# Editing a nanobody against a bacterial DUF1292 protein

The target is a bacterial DUF1292 domain-containing protein.

Target sequence: MAKKSKEQSFALCIENKECEDLEKRKIYRVLPDDEATQEGYLRIVDDSGEDYLYPESYFVLVELPREAQDALQIAS

Starting nanobody binder, numbered sequentially rather than by an antibody scheme: QLQLVESGGGLVQAGGSLRLSCTASGSAFLMGWFRQGPGKEREFVAVITVSNDRTYYVDSVKGRFTISRDNAKNTLYLQMNSLKSEDTAVYYCAALTSVDSSFDYWGKGTRVTVSS

Computed backbone of the complex, before any changes:
């Protein structure tokens, strides 16, 4: 396996109009989905632990190191 | 736990500049600034990643505001230039340290008033 990228995308929610399951000021894990991104969406793991598509304009993408990603995943 | 103390707010004329500071008692993954204008909800302004100082801004402040950190002083800054009346708000320092994925630590806020 090639050396892993140190950068992983997280999404800081800044807007939740008509998306009651999103919380503003919360950061969410982003799953890769090139088709969704091309259509203006992000695949987000919400609080249910399942992933859904949300408008990318609702978020600010933040790059975090792998260590932060692992800490965020371990909490469950 | 983590304590955040803001300073630097005040009254300034439109077109002016102001620098906010936030001293932190510990470390975080993300630190940032949010603001709450009169009759509005608290909104995102800027965040910085602590490990490598990458910065992200809301569109309305890009080119005017600069977020930065001094790691040795454990202090977060917001340099605000070309201030407008719509920038009037209470500015809050915030930090994300938890795997719960929320900004859970907040300062008490510092008021910025921009007069015309």
């Amino acid at each position: 396996m090639a050396k892993k990228s140190k950068e992983q995308s997280f999404a800081l929610c800044i807007e939740n109009k008509e998306c009651e399951d999103l919380e503003k000021r919360k950061i969410y894990r982003v799953l890769p989905d090139d088709e969704a991104t091309q259509e203006g969406y992000l695949r987000i793991v919400d609080d249910s632990g399942e992933d859904y598509l949300y408008p990318e304009s609702y978020f600010v993408l933040v790059e975090l190191p792998r260590e932060a990603q692992d800490a965020l995943q371990i909490a469950s | 736990q983590l304590q955040l103390v803001e300073s630097g707010g005040g009254l300034v004329q439109a077109g002016g500049s102001l620098r906010l500071s936030c001293t932190a008692s510990g470390s975080a993954f993300l630190m940032g600034w949010f603001r709450q204008g009169p009759g509005k909800e608290r909104e995102f302004v800027a965040v910085i990643t602590v490990s490598n100082d990458r910065t992200y801004y809301v569109d309305s402040v890009k080119g005017r505001f600069t977020i930065s950190r001094d790691n040795a002083k454990n202090t977060l800054y917001l340099q605000m230039n070309s201030l407008k009346s719509e920038d009037t708000a209470v500015y809050y320092c915030a930090a994300l340290t938890s795997v719960d994925s929320s900004f859970d630590y907040w300062g008490k806020g510092t008021r910025v008033t921009v007069s015309s």

All structures and outcomes here are computed rather than measured, with each effect drawn from a comparison of predicted interfaces.

## Trial 1: Y56M/F103E

The starting design is the first baseline. Binder Y56 lies against target V60, L61 and V62 and hydrogen-bonds to the backbone of target E63, while binder F103 touches target L12. What happens when they become methionine and glutamate?

Prediction: The pair is predicted to weaken binding greatly and is dropped. The binder can no longer be placed reliably on the target. Removing aromatic rings from hydrophobic contacts is a plausible cause, though this trial cannot separate the edits.

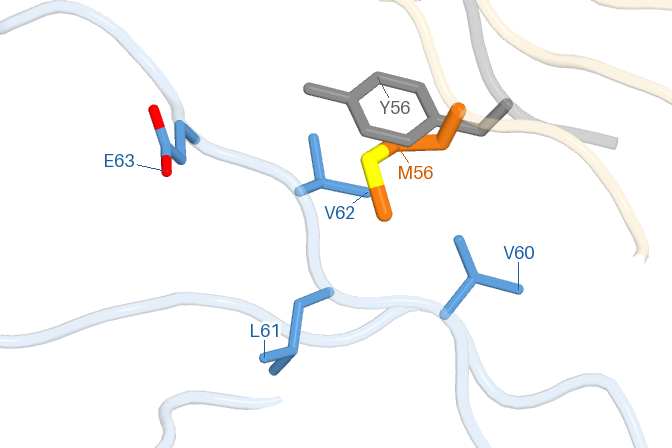
Binder edit Y56M, with the old side chain in gray, the new one in orange and target V60, L61, V62 and E63 in blue. Only one of the repeated predictions is pictured each time, with dashes for its possible hydrogen bonds; the discussion ignores those that don't recur across predictions.

## Trial 2: T49R

Binder T49 rests against target L64. How does arginine fare in its place?

Prediction: It ranks lower, so threonine stays. The modelled arrangement is too uncertain to assign contacts, but a long, charged side chain probably suits this spot beside a leucine poorly.

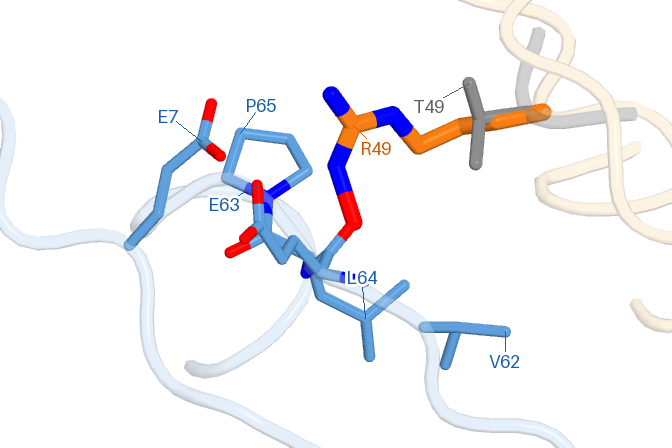
Binder edit T49R near target E7, V62, E63, L64 and P65.

## Trial 3: F29L/S102Y

Binder F29 has no consistent target contact, and binder S102 only grazes target R25 and K26. What do leucine and tyrosine do here?

Prediction: The predicted effect is neutral, and the baseline stands. L29 meets target Q69 and L72, while Y102 lies against target E23 and K26 and hydrogen-bonds to E23. Binder V99 also reaches target Q69, but binder R42 loses its backbone hydrogen bond to target R25. The gains and losses may cancel.

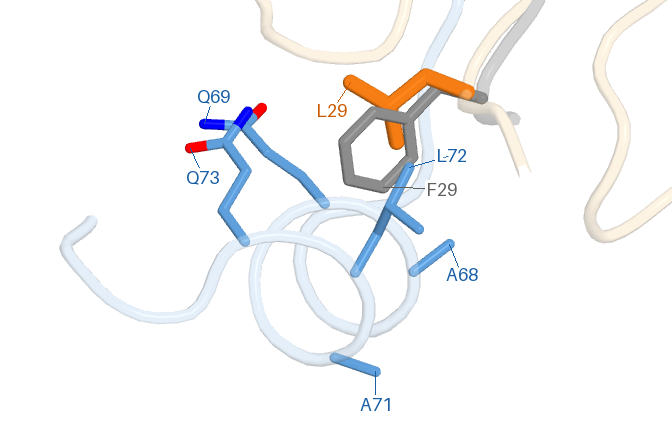
Binder edit F29L beside target A68, Q69, A71, L72 and Q73.

## Trial 4: F103Y

The ring of binder F103 contacts target L12. What follows when tyrosine adds a hydroxyl to it?

Prediction: The variant ranks far lower and is discarded. Its position on the target is uncertain. One possible explanation is that the ring occupies a snug, nonpolar site with neither room nor a hydrogen-bond partner for a hydroxyl.

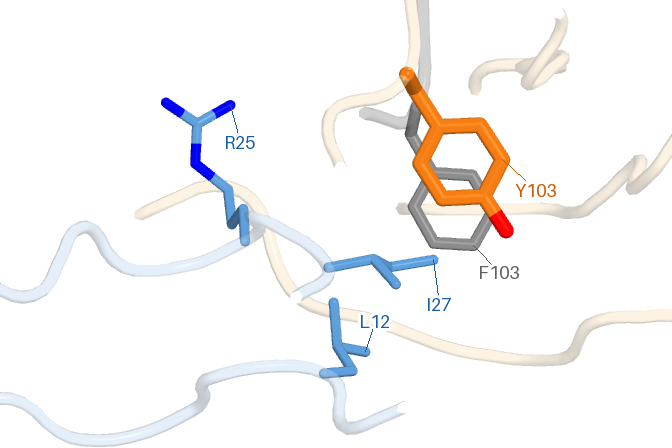
Binder edit F103Y with target L12, R25 and I27.

## Trial 5: F103V

Valine is hydrophobic like phenylalanine, but smaller and branched. How does it compare with binder F103 against target L12?

Prediction: The predicted effect is negative, though less so than for tyrosine, and F103 remains. No dependable complex emerges. Valine may be too short to fill the space the ring occupies.

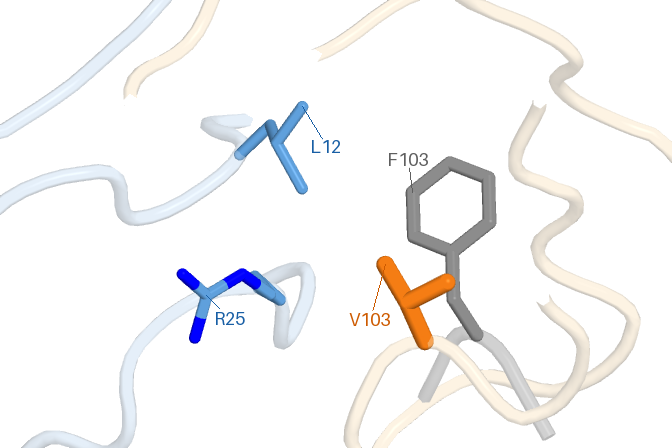
Binder edit F103V with target L12 and R25.

## Trial 6: F103E

Binder F103 touches target L12 and sits near the positively charged target R25. What does glutamate do here as a single edit?

Prediction: It is predicted to weaken binding greatly and is set aside. The binder's placement is unresolved, and any attraction to R25 probably fails to repay burying a charge against leucine. This edit alone could account for trial 1, leaving the effect of Y56M unknown.

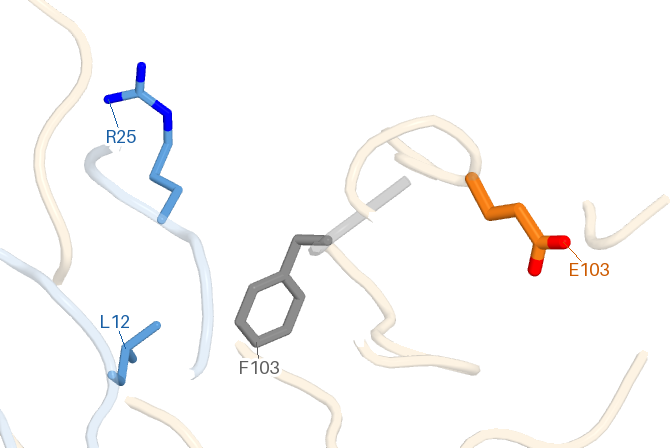
Binder edit F103E, laid onto the earlier design's pose, with target L12 and R25.

## Trial 7: R54Y

Binder R54 forms a salt bridge with target E7. What is the effect of exchanging it for tyrosine?

Prediction: The design ranks lower, so arginine is retained. New contacts cannot be read with confidence. Neutral tyrosine cannot form the salt bridge, which suggests that the charge pairing matters.

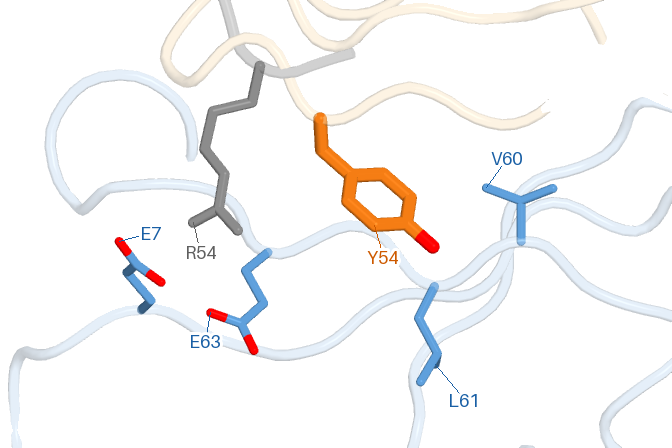
Binder edit R54Y near target E7, V60, L61 and E63.

## Trial 8: F29L

Binder F29 lacks a steady partner on the target. What happens when it becomes leucine while binder S102 is left alone?

Prediction: F29L is predicted to strengthen binding and enters the baseline. L29 nestles against target A68, Q69 and L72, around the end of a helix. Binder V99 gains contact with target I27 and Q69, and binder F103 with target R25, while binder V47 eases off target L12. Leucine seems to fit this patch better than the rigid ring. The comparison with trial 3 implies that S102Y offset the benefit there.

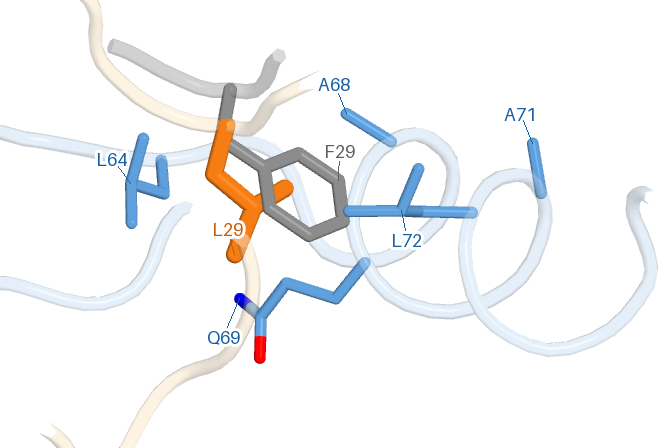
Binder edit F29L with target L64, A68, Q69, A71 and L72.

## Trial 9: S27M

Binder S27 makes only glancing contact with target L72. Does the longer methionine change anything?

Prediction: The ranking is about the same, and serine stays. M27 also just skims target L72, so the position probably lies too far out for the extra length to count.

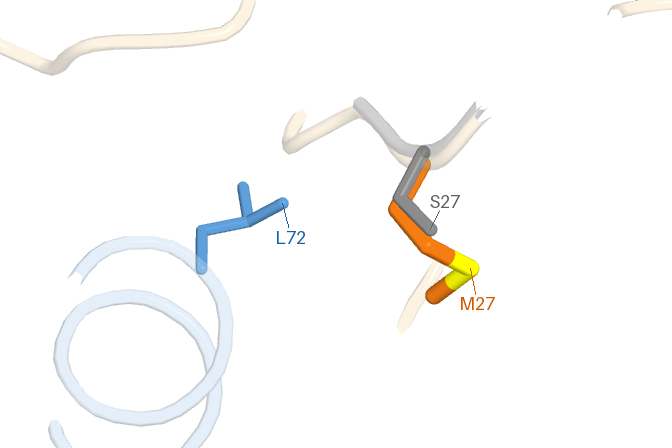
Binder edit S27M near target L72.

## Trial 10: S101N/F103Y

Binder S101 shares a backbone-to-backbone hydrogen bond with target I27. Binder F103 has a similar bond with target R25 and lies against both R25 and L12. How do asparagine and tyrosine fare together?

Prediction: The predicted effect is strongly negative, and neither is kept. The complex has no trustworthy geometry. Given trial 4, F103Y is the likely cause, but the share of S101N is unknown.

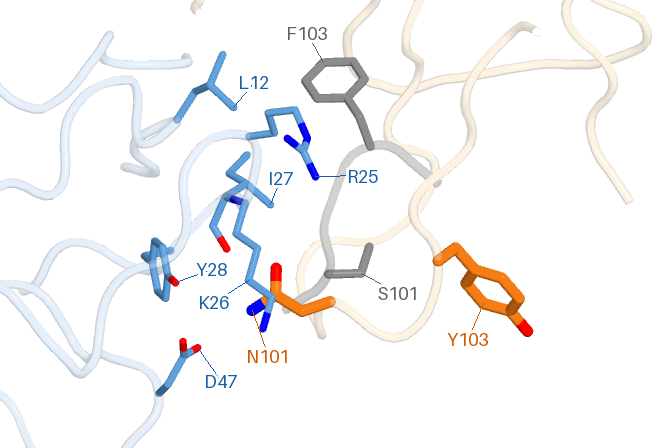
Binder edits S101N/F103Y among target L12, R25, K26, I27, Y28 and D47.

## Trial 11: V47Q

In the baseline, binder V47 only brushes target L12 and V62. What does glutamine do at this position?

Prediction: It ranks far lower, leaving valine in place. The binder's orientation becomes uncertain. Despite its light contact, V47 faces a hydrophobic strand surface, where a longer, polar side chain may crowd its neighbours or bury an unpaired amide.

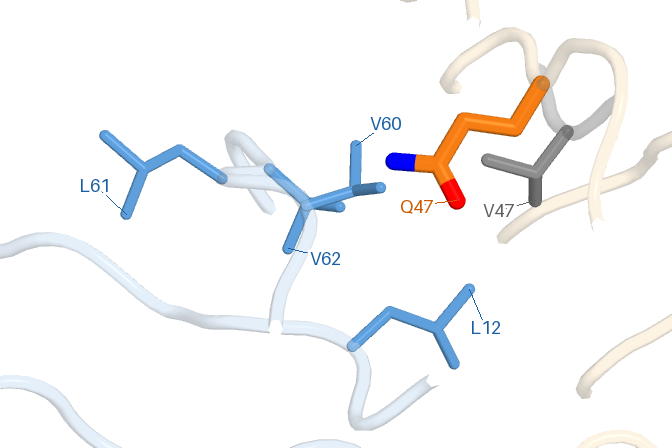
Binder edit V47Q with target L12, V60, L61 and V62.

## Trial 12: S102G

Binder S102 now hydrogen-bonds to target E23 and touches target K26. What happens when glycine removes its side chain?

Prediction: Predicted binding is essentially unchanged, and the baseline holds. G102 loses the hydrogen bond and has only faint contact with target R25 and K26. That bond may be worth little because water can replace it.

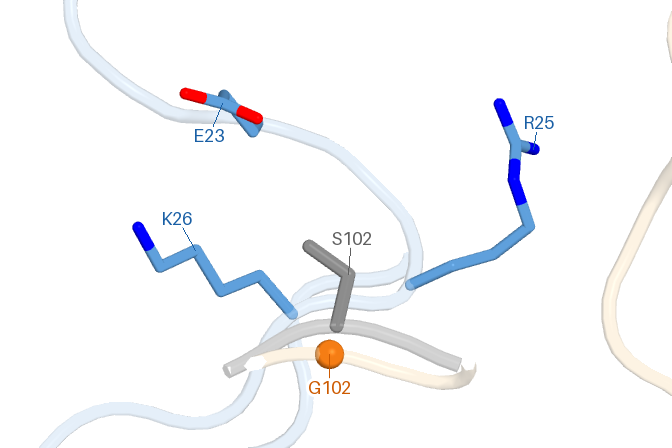
Binder edit S102G beside target E23, R25 and K26.

## Trial 13: Y56F/S102I

Binder Y56 covers target V60, L61 and V62, while binder S102 engages target E23 and K26. What comes of replacing both with nonpolar residues?

Prediction: The pair is predicted to weaken binding and is not adopted. F56 keeps target V60 and V62 but loses L61, and I102 sits against target E23, R25 and K26. Binder L29 gains target L64, while binder V99 loses target I27. The cost could come from the missing tyrosine hydroxyl, from a greasy isoleucine among charged residues, or from both.

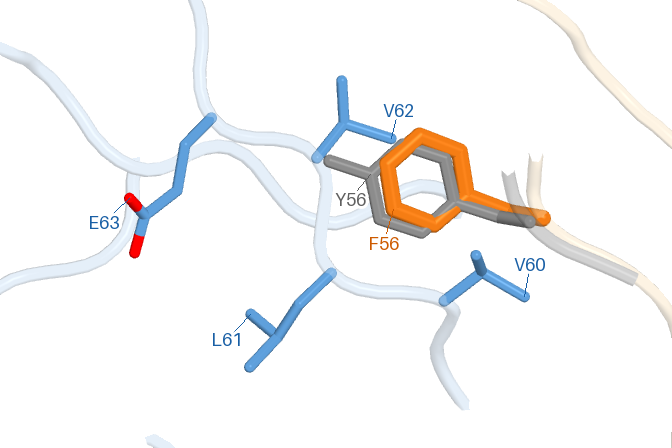
Binder edit Y56F with target V60, L61, V62 and E63.

## Trial 14: T49V/S101G

Binder T49 contacts target L64, and the backbone of binder S101 hydrogen-bonds to that of target I27. How does the design rank with valine and glycine?

Prediction: It ranks higher and becomes the baseline. Both contacts persist, binder L30 gains target L64, and binder V99 loses target I27. Valine resembles threonine in shape but is nonpolar, which may suit the leucine, and glycine may let its loop settle more easily. Neither edit can be credited separately.

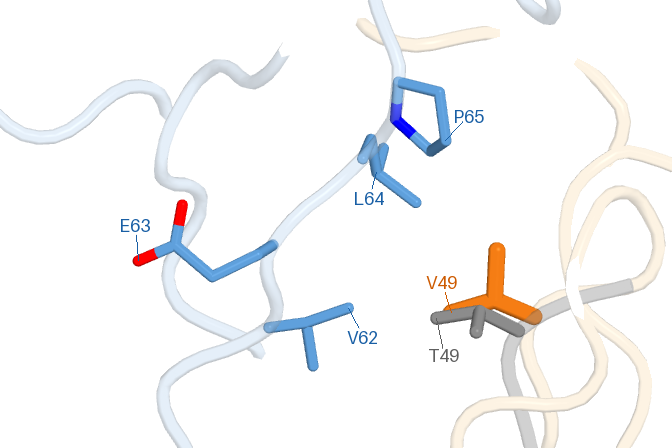
Binder edit T49V beside target V62, E63, L64 and P65.

## Trial 15: L96W/V99W

Binder L96 leans on target I27, and binder V99 on target F10 and Q69. What is the effect of tryptophan at both positions?

Prediction: Binding is predicted to weaken sharply, and the pair is dropped. W96 touches target I27 and L72, W99 finds no lasting partner, and the binder shifts. Binder L29 loses target L72, binder S102 loses target K26, and binder V49 trades target L64 for P65. Binder R54 gains a salt bridge with target E63. The added bulk probably pushes the surfaces out of register.

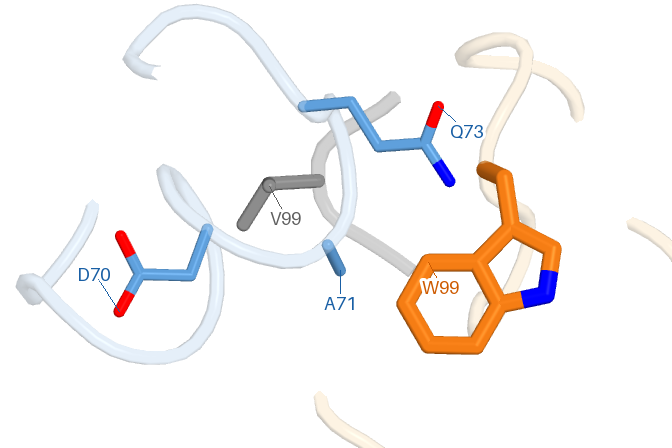
Binder edit V99W, with the old binder laid onto the new pose, near target D70, A71 and Q73.

## Trial 16: L30M

Binder L30 touches target L64. How does the more flexible methionine compare?

Prediction: The two rank about equally, so leucine remains. M30 reaches target I27 as well as L64. The extra contact brings no clear benefit, perhaps because ordering a flexible side chain has its own cost.

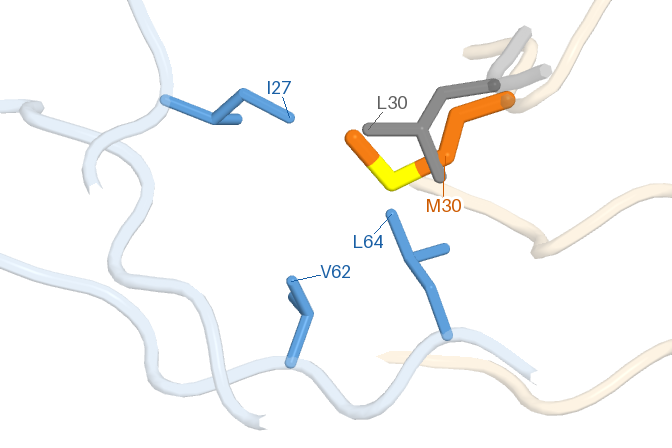
Binder edit L30M with target I27, V62 and L64.

## Trial 17: R54V/L96V

Binder R54 pairs its charge with target E7, and binder L96 contacts target I27. What happens when both shorten to valine?

Prediction: The predicted effect is large and negative, so the baseline is unchanged. V54 has no stable target contact, and V96 scarcely reaches target I27. Binder L30 moves from target L64 to I27, and binder V99 loses target F10 and Q69. The lost salt bridge and the looser packing may both contribute.

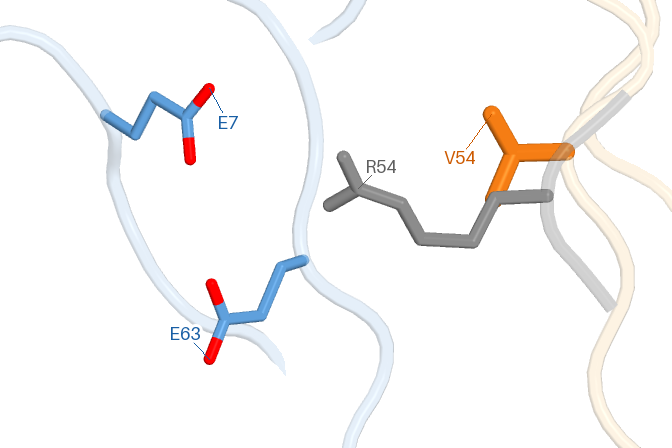
Binder edit R54V near target E7 and E63.

## Trial 18: V99E

Binder V99 lies against target F10 and Q69. What does a charged glutamate do in its place?

Prediction: V99E is predicted to strengthen binding and is carried forward. E99 itself only grazes target Q73. However, binder L29 and S98 now meet target A71, and S98 forms a backbone-to-backbone hydrogen bond with target Q73. Binder L30 loses target L64, and binder S102 loses target K26. Glutamate's own contacts do not explain the gain, which may come from a rearrangement of its loop.

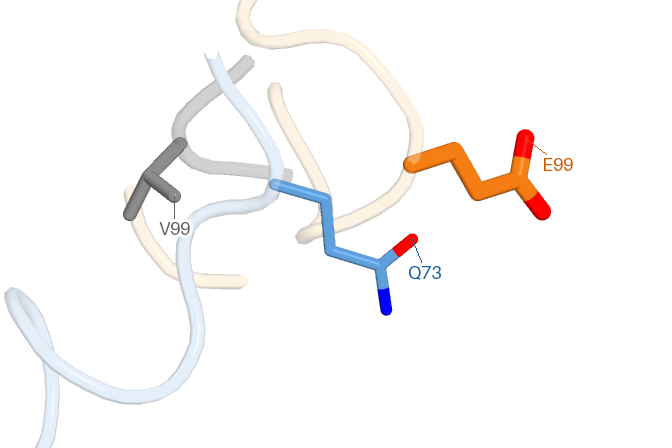
Binder edit V99E, with the old binder laid onto the new pose, near target Q73.

## Trial 19: T97N/S98P

Binder T97 lightly brushes target L72, while binder S98 touches target A71 and bonds through its backbone to target Q73. How do asparagine and proline fare?

Prediction: The predicted effect is positive, and both join the baseline. N97 has no regular target contact. P98 rests on target L72 and keeps the backbone bond with Q73. Proline may stiffen the loop in a suitable shape, although its role cannot be separated from that of T97N.

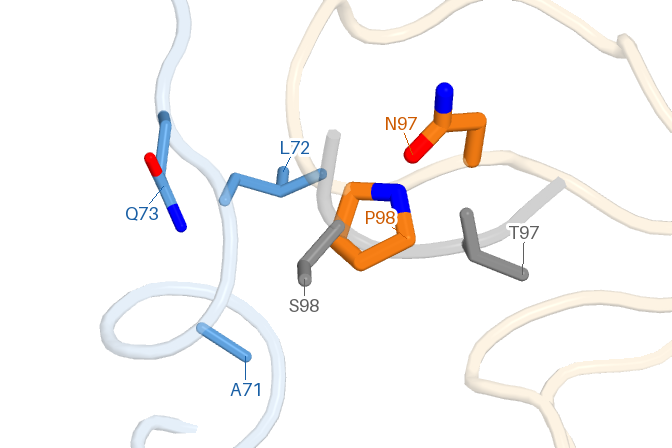
Binder edits T97N/S98P beside target A71, L72 and Q73.

## The resulting design

The best design carries F29L/T49V/T97N/S98P/V99E/S101G. It ranks far higher than the start, and its interface is predicted with confidence.

Final sequence: QLQLVESGGGLVQAGGSLRLSCTASGSALLMGWFRQGPGKEREFVAVIVVSNDRTYYVDSVKGRFTISRDNAKNTLYLQMNSLKSEDTAVYYCAALNPEDGSFDYWGKGTRVTVSS

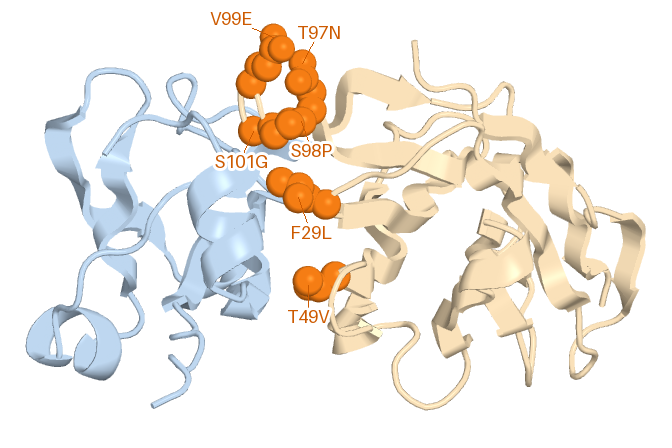
The whole final complex, with the target in pale blue, the binder in pale orange and side chains that differ from the start as orange spheres.

## What this target wants from a binder

The predictions favor close-fitting hydrophobic cover on and beside the target's strands. Binder F44 meets target L12, I14 and V60, binder Y56 meets target L61 and V62, and binder L96 meets target I27. Binder F103, against target L12 and R25, outranks every replacement tried. A compact, uncharged residue such as valine suits binder position 49, beside target L64 and P65.

Around target A68 to Q73, the predictions favor leucine at binder position 29 and the binder loop N97, P98 and E99, which holds a backbone bond to target Q73. Binder G101 and F103 add backbone bonds to target I27 and R25, respectively.

The favored design also keeps salt bridges from binder R54 to target E7 and from binder E41 to target K24. Binder F34 and W106 lie against target R25, and binder R42 makes a backbone hydrogen bond to it. Binder F34, E41, R42, F44 and W106 are never edited, so their importance rests on modelled contacts alone.

The predictions disfavor glutamine at binder position 47, arginine at 49, tyrosine at 54, and tyrosine, valine or glutamate at 103. They also disfavor the pairs Y56F/S102I, L96W/V99W and R54V/L96V. Extra contacts from binder positions 30 and 102 bring no gain in the variants tried, so fit appears to matter more than simply touching more of the target.